# Substitutions in an antibody Fv against a leucine rich repeat variant

The target is a leucine rich repeat variant from Enterobacterales, possibly a single domain of the full protein.

Target sequence: MIHTIEEFVRLRNSNIPAEYMRAGVDEAPLLIWKELIEKKPDMRVWVARNKTIPKEIIVALSKDDNPIVRDAIAAKYPLDMDIYLSLSKDPDEGIRARLTYNKGLPISILKEMSESDPSDFVKSQAIDRYQQRIT

The site is mostly helical, with a few loop residues, and the binder is an antibody Fv.

Starting heavy and light sequences: VH: EVQLVQSGAEVKKPGESLKISCKGSGYAFSSFAIGWVRQMPGKGLEWMGYIKIKKGETRYSEKFKVQVTISADKSISTAYLQWSSLKASDTAMYYCARIDFFYGLPRLLDVWGQGTLVTVSS VL: DIVMTQTPLSLSVTPGQPASISCRSSQSVEDRYGYNLLHWYLQKPGQSPQLLIYEATDRYSGVPDRFSGSGSGTDFTLKISRVEAEDVGVYYCMQSIQSVGTFGQGTKVEIK

Computed backbone of the complex, before any changes:
Amino acid sequence: MIHTIEEFVRLRNSNIPAEYMRAGVDEAPLLIWKELIEKKPDMRVWVARNKTIPKEIIVALSKDDNPIVRDAIAAKYPLDMDIYLSLSKDPDEGIRARLTYNKGLPISILKEMSESDPSDFVKSQAIDRYQQRIT
Amino acid sequence: EVQLVQSGAEVKKPGESLKISCKGSGYAFSSFAIGWVRQMPGKGLEWMGYIKIKKGETRYSEKFKVQVTISADKSISTAYLQWSSLKASDTAMYYCARIDFFYGLPRLLDVWGQGTLVTVSS
Amino acid sequence: DIVMTQTPLSLSVTPGQPASISCRSSQSVEDRYGYNLLHWYLQKPGQSPQLLIYEATDRYSGVPDRFSGSGSGTDFTLKISRVEAEDVGVYYCMQSIQSVGTFGQGTKVEIK
Repeated sequence: MIHTIEEFVRLRNSNIPAEYMRAGVDEAPLLIWKELIEKKPDMRVWVARNKTIPKEIIVALSKDDNPIVRDAIAAKYPLDMDIYLSLSKDPDEGIRARLTYNKGLPISILKEMSESDPSDFVKSQAIDRYQQRIT
Repeated sequence: EVQLVQSGAEVKKPGESLKISCKGSGYAFSSFAIGWVRQMPGKGLEWMGYIKIKKGETRYSEKFKVQVTISADKSISTAYLQWSSLKASDTAMYYCARIDFFYGLPRLLDVWGQGTLVTVSS
Repeated sequence: DIVMTQTPLSLSVTPGQPASISCRSSQSVEDRYGYNLLHWYLQKPGQSPQLLIYEATDRYSGVPDRFSGSGSGTDFTLKISRVEAEDVGVYYCMQSIQSVGTFGQGTKVEIK
């Protein structure tokens, strides 16, 4: 378990695979995640990639100004319906493209993206993923 | 259905030119890239390069940079791989593949053509 | 070019038993945003390659959950929890951190 924000930063910045892997898989108290988000903006993407972060942190990071942070959330599954819906309408084409690969994406949202996404690229990806799901 | 259909097998002599094709259907062809992958007889896969269809931008692996030319005609949803002068060492199976992007960078070869066998012998 | 080294180069597996394939890169394939740009492909006998796993761990659409990927940086593993007859073929890892990527040598998986 990670107990301080300094410990998280050290693990993430380590050149040792066993250590930077811990930053991705170890739990931490909710207050530590909140403190990282507030005091260490450059660590937000790494918080988002941690597999144990609680729903409150996922919700906060899904609304982050940095699209790289929101992309890290778009790669997670399962997500709550509200987050899937929000990300499916994200202004960043790359995030919407990532979302079409998300195994937990509700089929109704994937279908909507396949019909009406403003990007021909994302729409084409969504068509492919939708067809794969209905067969 | 997303498909890439390649031109048929070729038997050629050293020194001859060749242009093989890869036609995409069932998706927005101009919004993607097409990559070319070589497989020599009994060997593994080698990613040769790609073309981003919309703007015609190409990138080559260093090994293939002067060996082949990659091109496309987006009006007929077709990409090409061509040699100006074939060598016996060009004998291989050649695959095209659609390239999926993350953040504008080609990352995944997600849909593959059936392959075109090119045999170069005297 | 980044060299991708697979081990073993060949596996004979009893049906229903696990299989594990290693892929090692000469340089890190982790991008500046934390994605491991390491992907796994399967080429079944007489067929075109097909994408199995992308970004080290994520299964492509339609890939059974008996396939899993792990690893980061330079060391990666593909596992098949229970090998089935349809899993026969050659498995390739591929890096895309250099935009035109490189494949490993391939690992042939056979049923014995």

Numbering is sequential along each chain and follows no antibody scheme. The target presents aromatic side chains, Y101 and F121, among charged ones such as D71, R98, K103, D128 and R129. The structures and all effects on binding are a prediction model's presumably reasonable guesses, and none is measured. Each variant is built on and compared with the best design so far, called the reference.

## Heavy F32Y and light G34L

Pairing heavy F32Y in CDR-H1 with light G34L in CDR-L1 sends computed binding far down. In the reference, heavy F32 rests against target F121, S124 and Q125, while light G34 grazes target W46 and R49. The variant cannot be placed reliably on the target, so crowding by the added hydroxyl or the leucine is only a conjecture. The starting design remains the reference.

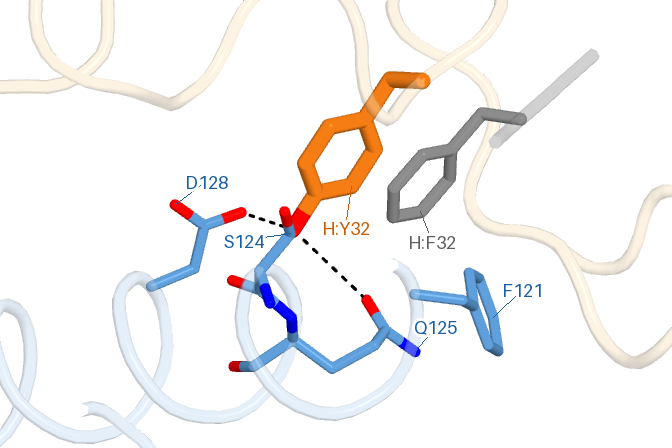
Heavy F32Y is shown with the old side chain in gray, the new one in orange, and target F121, S124, Q125 and D128 in blue. The close-ups each come from a single predicted structure, whose polar contacts are dashed; the description keeps to bonds found in a majority of the models.

## Heavy D100G and F101G

With heavy D100G and F101G in CDR-H3, the variant ranks higher and becomes the reference. Heavy position 100 gives up hydrogen bonds to target Y101 and Q125 and a salt bridge to target R129. Heavy position 101 trades packing against target F121 for a backbone hydrogen bond to target Q125.

Elsewhere, heavy D110 and light Y54 gain hydrogen bonds to target Y101, while heavy Y103 and light S61 lose theirs to target D71 and Q132. Flexible glycines may let the loop settle differently, though their effects cannot be separated.

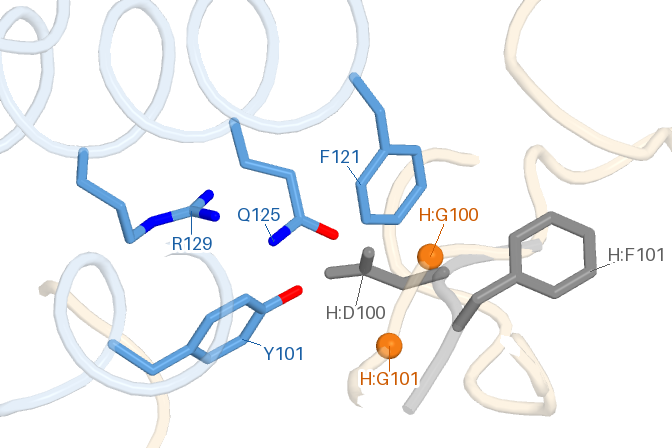
Heavy D100G and F101G are shown with target Y101, F121, Q125 and R129.

## Heavy L105S and light T57D

Heavy L105S in CDR-H3 and light T57D in CDR-L2 raise computed binding, and both are carried forward. Neither position holds a consistent contact with the target before or after. The backbone of heavy Y103 gains a hydrogen bond to target R98, which suggests an indirect effect on the loop, but the contacts explain little.

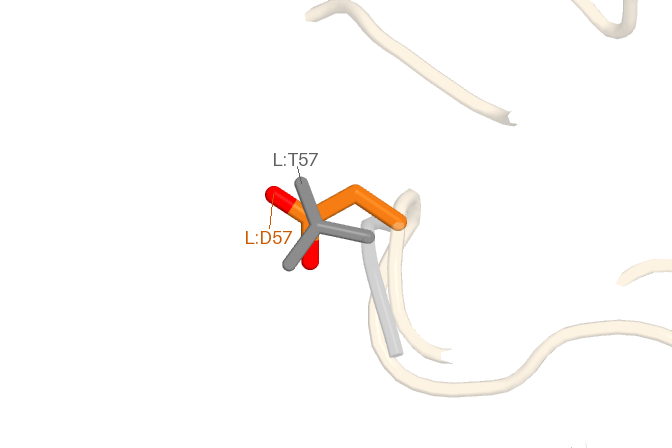
Light T57D is shown with no target residue near enough to draw.

## Heavy R98K

Heavy R98K, at the base of CDR-H3, ranks lower and is dropped. The arginine forms a salt bridge with target D128, whereas the lysine finds no lasting partner. Since the charge is unchanged, the bridge probably depends on arginine's longer reach and broad guanidinium group.

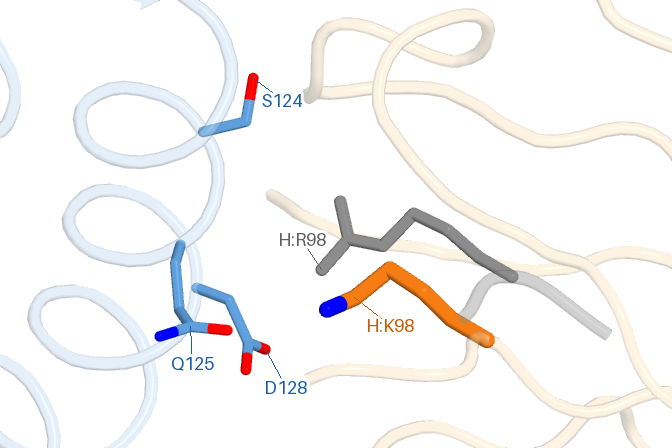
Heavy R98K appears beside target S124, Q125 and D128.

## Light R59Q

With light R59Q in CDR-L2, computed binding goes up, giving a new reference. The arginine only brushes target K103, another positive side chain. Glutamine hydrogen-bonds to that lysine, and light D65 gains a salt bridge to it as well. Replacing a like charge with a neutral acceptor plausibly lets the lysine approach both partners.

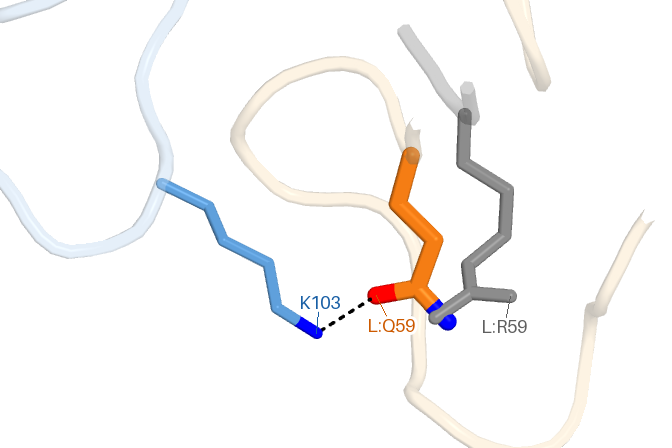
Light R59Q is drawn with target K103.

## Heavy G100F and light Y35H

The combination of heavy G100F and light Y35H, in CDR-L1, ranks far lower and is set aside. Where glycine makes only glancing contact, phenylalanine packs against target A97, Y101, F121 and Q125. The histidine keeps tyrosine's hydrogen bond to target D71 and adds one to target R98, but loses the packing against target R49 and R98.

Heavy R98 and D110 now bond to target Q125, and the heavy G101 backbone no longer does. Heavy Y27 also loses its packing against target S124, and light D58 its hydrogen bond to target Y77. The new ring may displace its neighbors, although the histidine could share the blame.

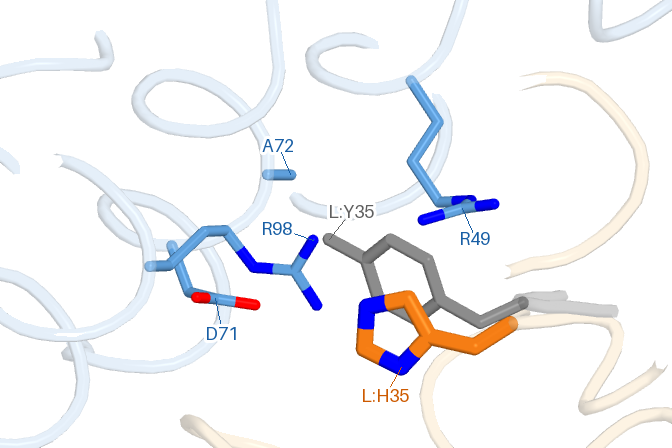
Light Y35H is shown among target R49, D71, A72 and R98.

## Heavy F102Y and light E30V

Heavy F102Y in CDR-H3 with light E30V in CDR-L1 leaves computed binding about level, and the reference stands. Either ring lies against target A97, R98 and Y101, so the hydroxyl seems to add little. Light V30 loses only the glutamate's faint contact with target Y20.

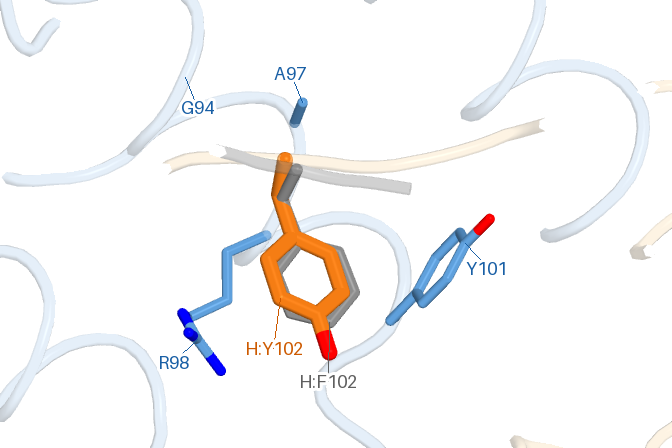
Heavy F102Y appears with target G94, A97, R98 and Y101.

## Heavy I99V, Y103D and D110S

Together, heavy I99V, Y103D and D110S in CDR-H3 rank about the same as the reference and are not kept. Heavy position 99 has no stable target contact in either form. Heavy D103 gives up the tyrosine's packing against target I68, D71, D92 and G94, along with its hydrogen bond to D92. Heavy S110 loses the aspartate's hydrogen bond to target Y101. The contacts do not explain why these losses cost so little.

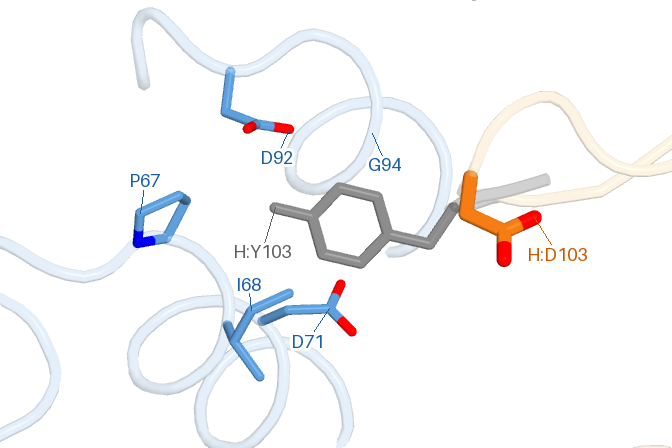
Heavy Y103D is drawn with target P67, I68, D71, D92 and G94.

## Light R32E and Y35F

Light R32E and Y35F, both in CDR-L1, make no clear difference to computed binding, so the reference holds. Light position 32 skims target W46 with either charge. Light F35 loses the hydrogen bond to target D71 but still packs against target R49 and R98, and adds A75. Heavy D110 gains a salt bridge to target R129 and light Y60 engages target Q132, which may offset the lost bond.

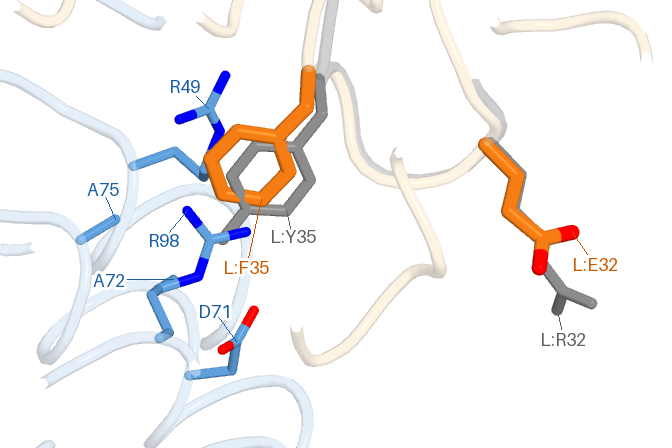
Light Y35F and R32E are shown with target R49, D71, A72, A75 and R98.

## Heavy G100Y and light E55W

When heavy G100Y is joined by light E55W in CDR-L2, computed binding falls steeply, and neither is retained. No dependable arrangement of the complex emerges. Tryptophan cannot preserve the salt bridge from light E55 to target R98, and tyrosine again puts a large ring where glycine sits close to target Y101, F121 and Q125. Either could account for the fall.

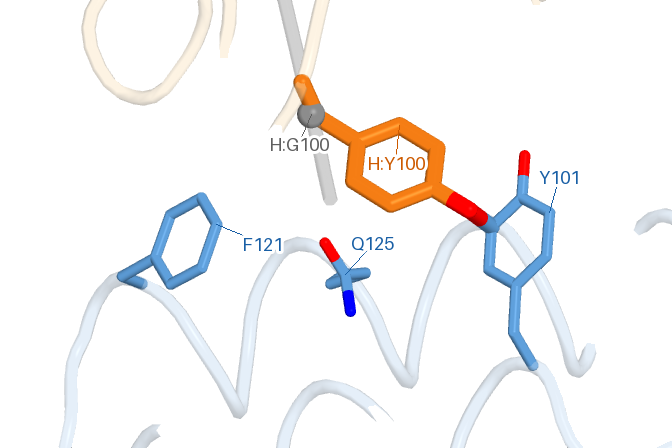
Heavy G100Y appears with target Y101, F121 and Q125.

## Heavy A28S and light Y35F

Heavy A28S in CDR-H1, paired with light Y35F, roughly ties with the reference, which stays in place. Serine, like alanine, packs against target D120 and makes a backbone hydrogen bond to target S124. Light F35 again exchanges the bond to target D71 for contact with A75, suggesting that the tyrosine hydroxyl is dispensable.

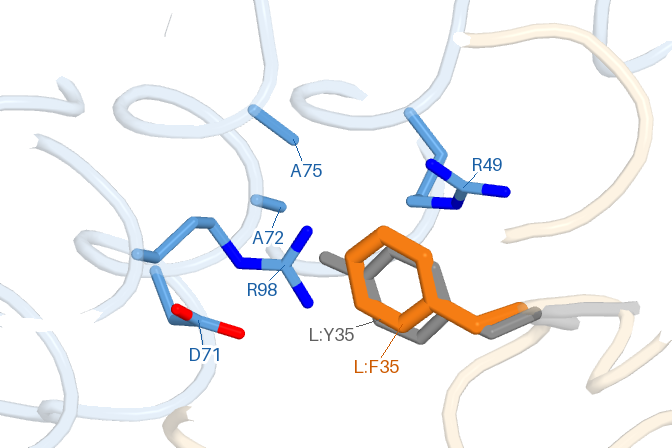
Light Y35F is drawn beside target R49, D71, A72, A75 and R98.

## Light R32E and Y54W

Light R32E with the framework substitution light Y54W ranks lower and is discarded. Light position 32 still only grazes target W46. Tryptophan packs against target Y101 as tyrosine does, but loses the hydrogen bond to its backbone, and heavy Y103 slips off target D71. Because light R32E is tolerated in an earlier pairing, light Y54W is the likelier cause.

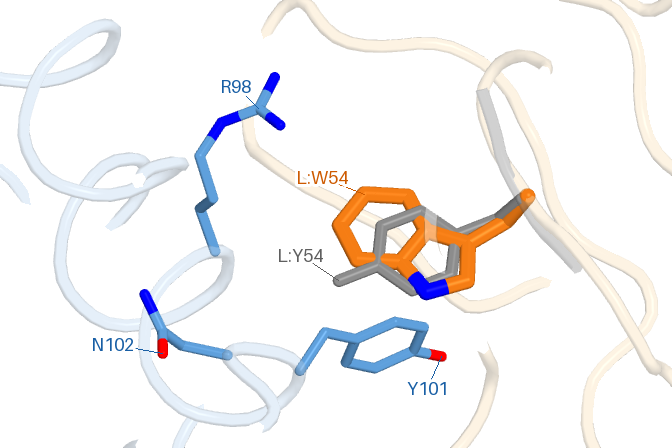
Light Y54W is shown with target R98, Y101 and N102.

## Heavy Y27L, light G34E and light D58W

With heavy Y27L in CDR-H1, light G34E in CDR-L1 and light D58W in CDR-L2, computed binding goes down sharply, and the reference is unchanged. Heavy L27 swaps packing against target S124 for a backbone hydrogen bond to it and contact with I127. Light E34 keeps the backbone bond to target R49, adding a salt bridge to target R12 and contacts with W46. Light W58 spreads over target A75, K76 and Y77 but loses the hydrogen bond to Y77.

Despite further gains elsewhere, heavy A28 loses its bond to target S124, heavy S31 its packing against target F121, and light Y35 its packing against target R98. The Fv may be shifting to accommodate the added bulk, though no single substitution can be blamed.

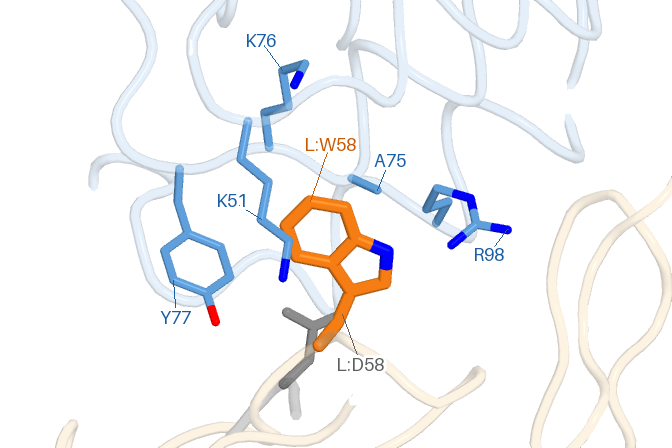
Light D58W appears among target K51, A75, K76, Y77 and R98.

## Heavy G100D, heavy D110A and light Y35F

The variant carrying heavy G100D, heavy D110A and light Y35F ranks higher and becomes the reference. Heavy D100, the starting residue restored, packs against target Y101 and Q125. It also hydrogen-bonds to Y101, a role that heavy position 110 gives up as alanine. Light F35 packs as in the earlier variants.

Heavy D100 lies near the like charge of target D128, so removing heavy D110 may make an acid here easier to accommodate. The earlier ties with light Y35F point toward the heavy pair, without proving it.

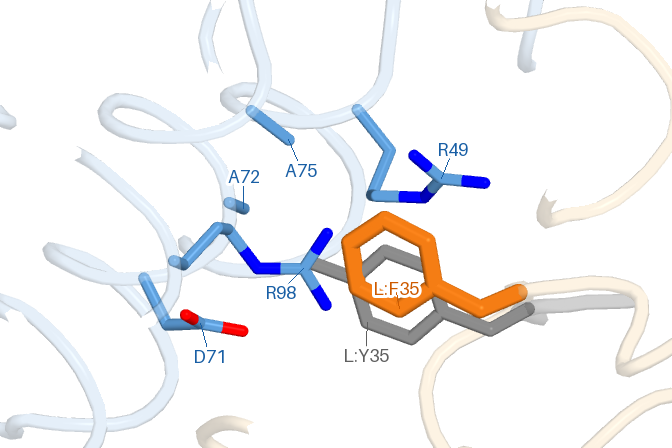
Light Y35F is shown alongside target R49, D71, A72, A75 and R98.

## The resulting design and what the target favors

This reference is the best design overall and ranks far higher than the start. It differs by heavy F101G, L105S and D110A, and light Y35F, T57D and R59Q.

Final sequences: VH: EVQLVQSGAEVKKPGESLKISCKGSGYAFSSFAIGWVRQMPGKGLEWMGYIKIKKGETRYSEKFKVQVTISADKSISTAYLQWSSLKASDTAMYYCARIDGFYGSPRLLAVWGQGTLVTVSS VL: DIVMTQTPLSLSVTPGQPASISCRSSQSVEDRYGFNLLHWYLQKPGQSPQLLIYEADDQYSGVPDRFSGSGSGTDFTLKISRVEAEDVGVYYCMQSIQSVGTFGQGTKVEIK

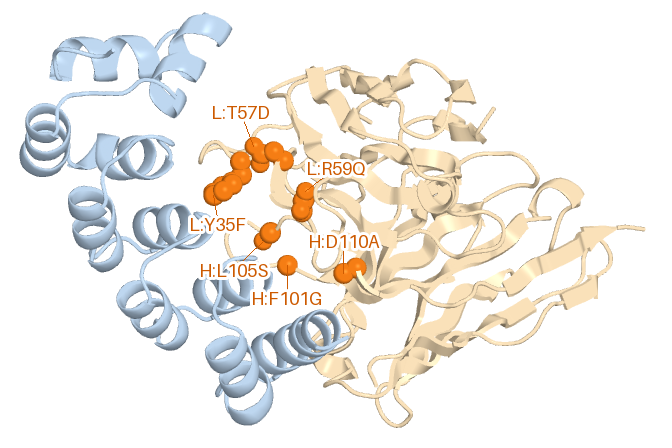
The whole final complex shows the target in pale blue, the binder in pale orange and the side chains that differ from the start as orange spheres.

The predictions favor a binder that surrounds target Y101 with packing from heavy F102, heavy L108 and light Y60, plus hydrogen bonds from heavy D100 and light Y54. Heavy F32 covers target F121, and a glycine at heavy 101 offers its backbone to target Q125. Phenylalanine and tyrosine appear interchangeable at heavy 102 and light 35.

Around this core, they favor matched charges: arginine at heavy 98 for target D128, and neutral glutamine at light 59 for target K103. The final model also pairs light E55 with target R98 and light D57 with target K51.

The predictions disfavor lysine at heavy 98 and arginine at light 59. Less certainly, because these come only in combinations, they disfavor aromatic rings at heavy 100, larger residues in place of light G34, and tryptophan at light 54, 55 or 58. Extra contacts from a bigger side chain are a poor guide to computed binding when existing ones are lost along the way.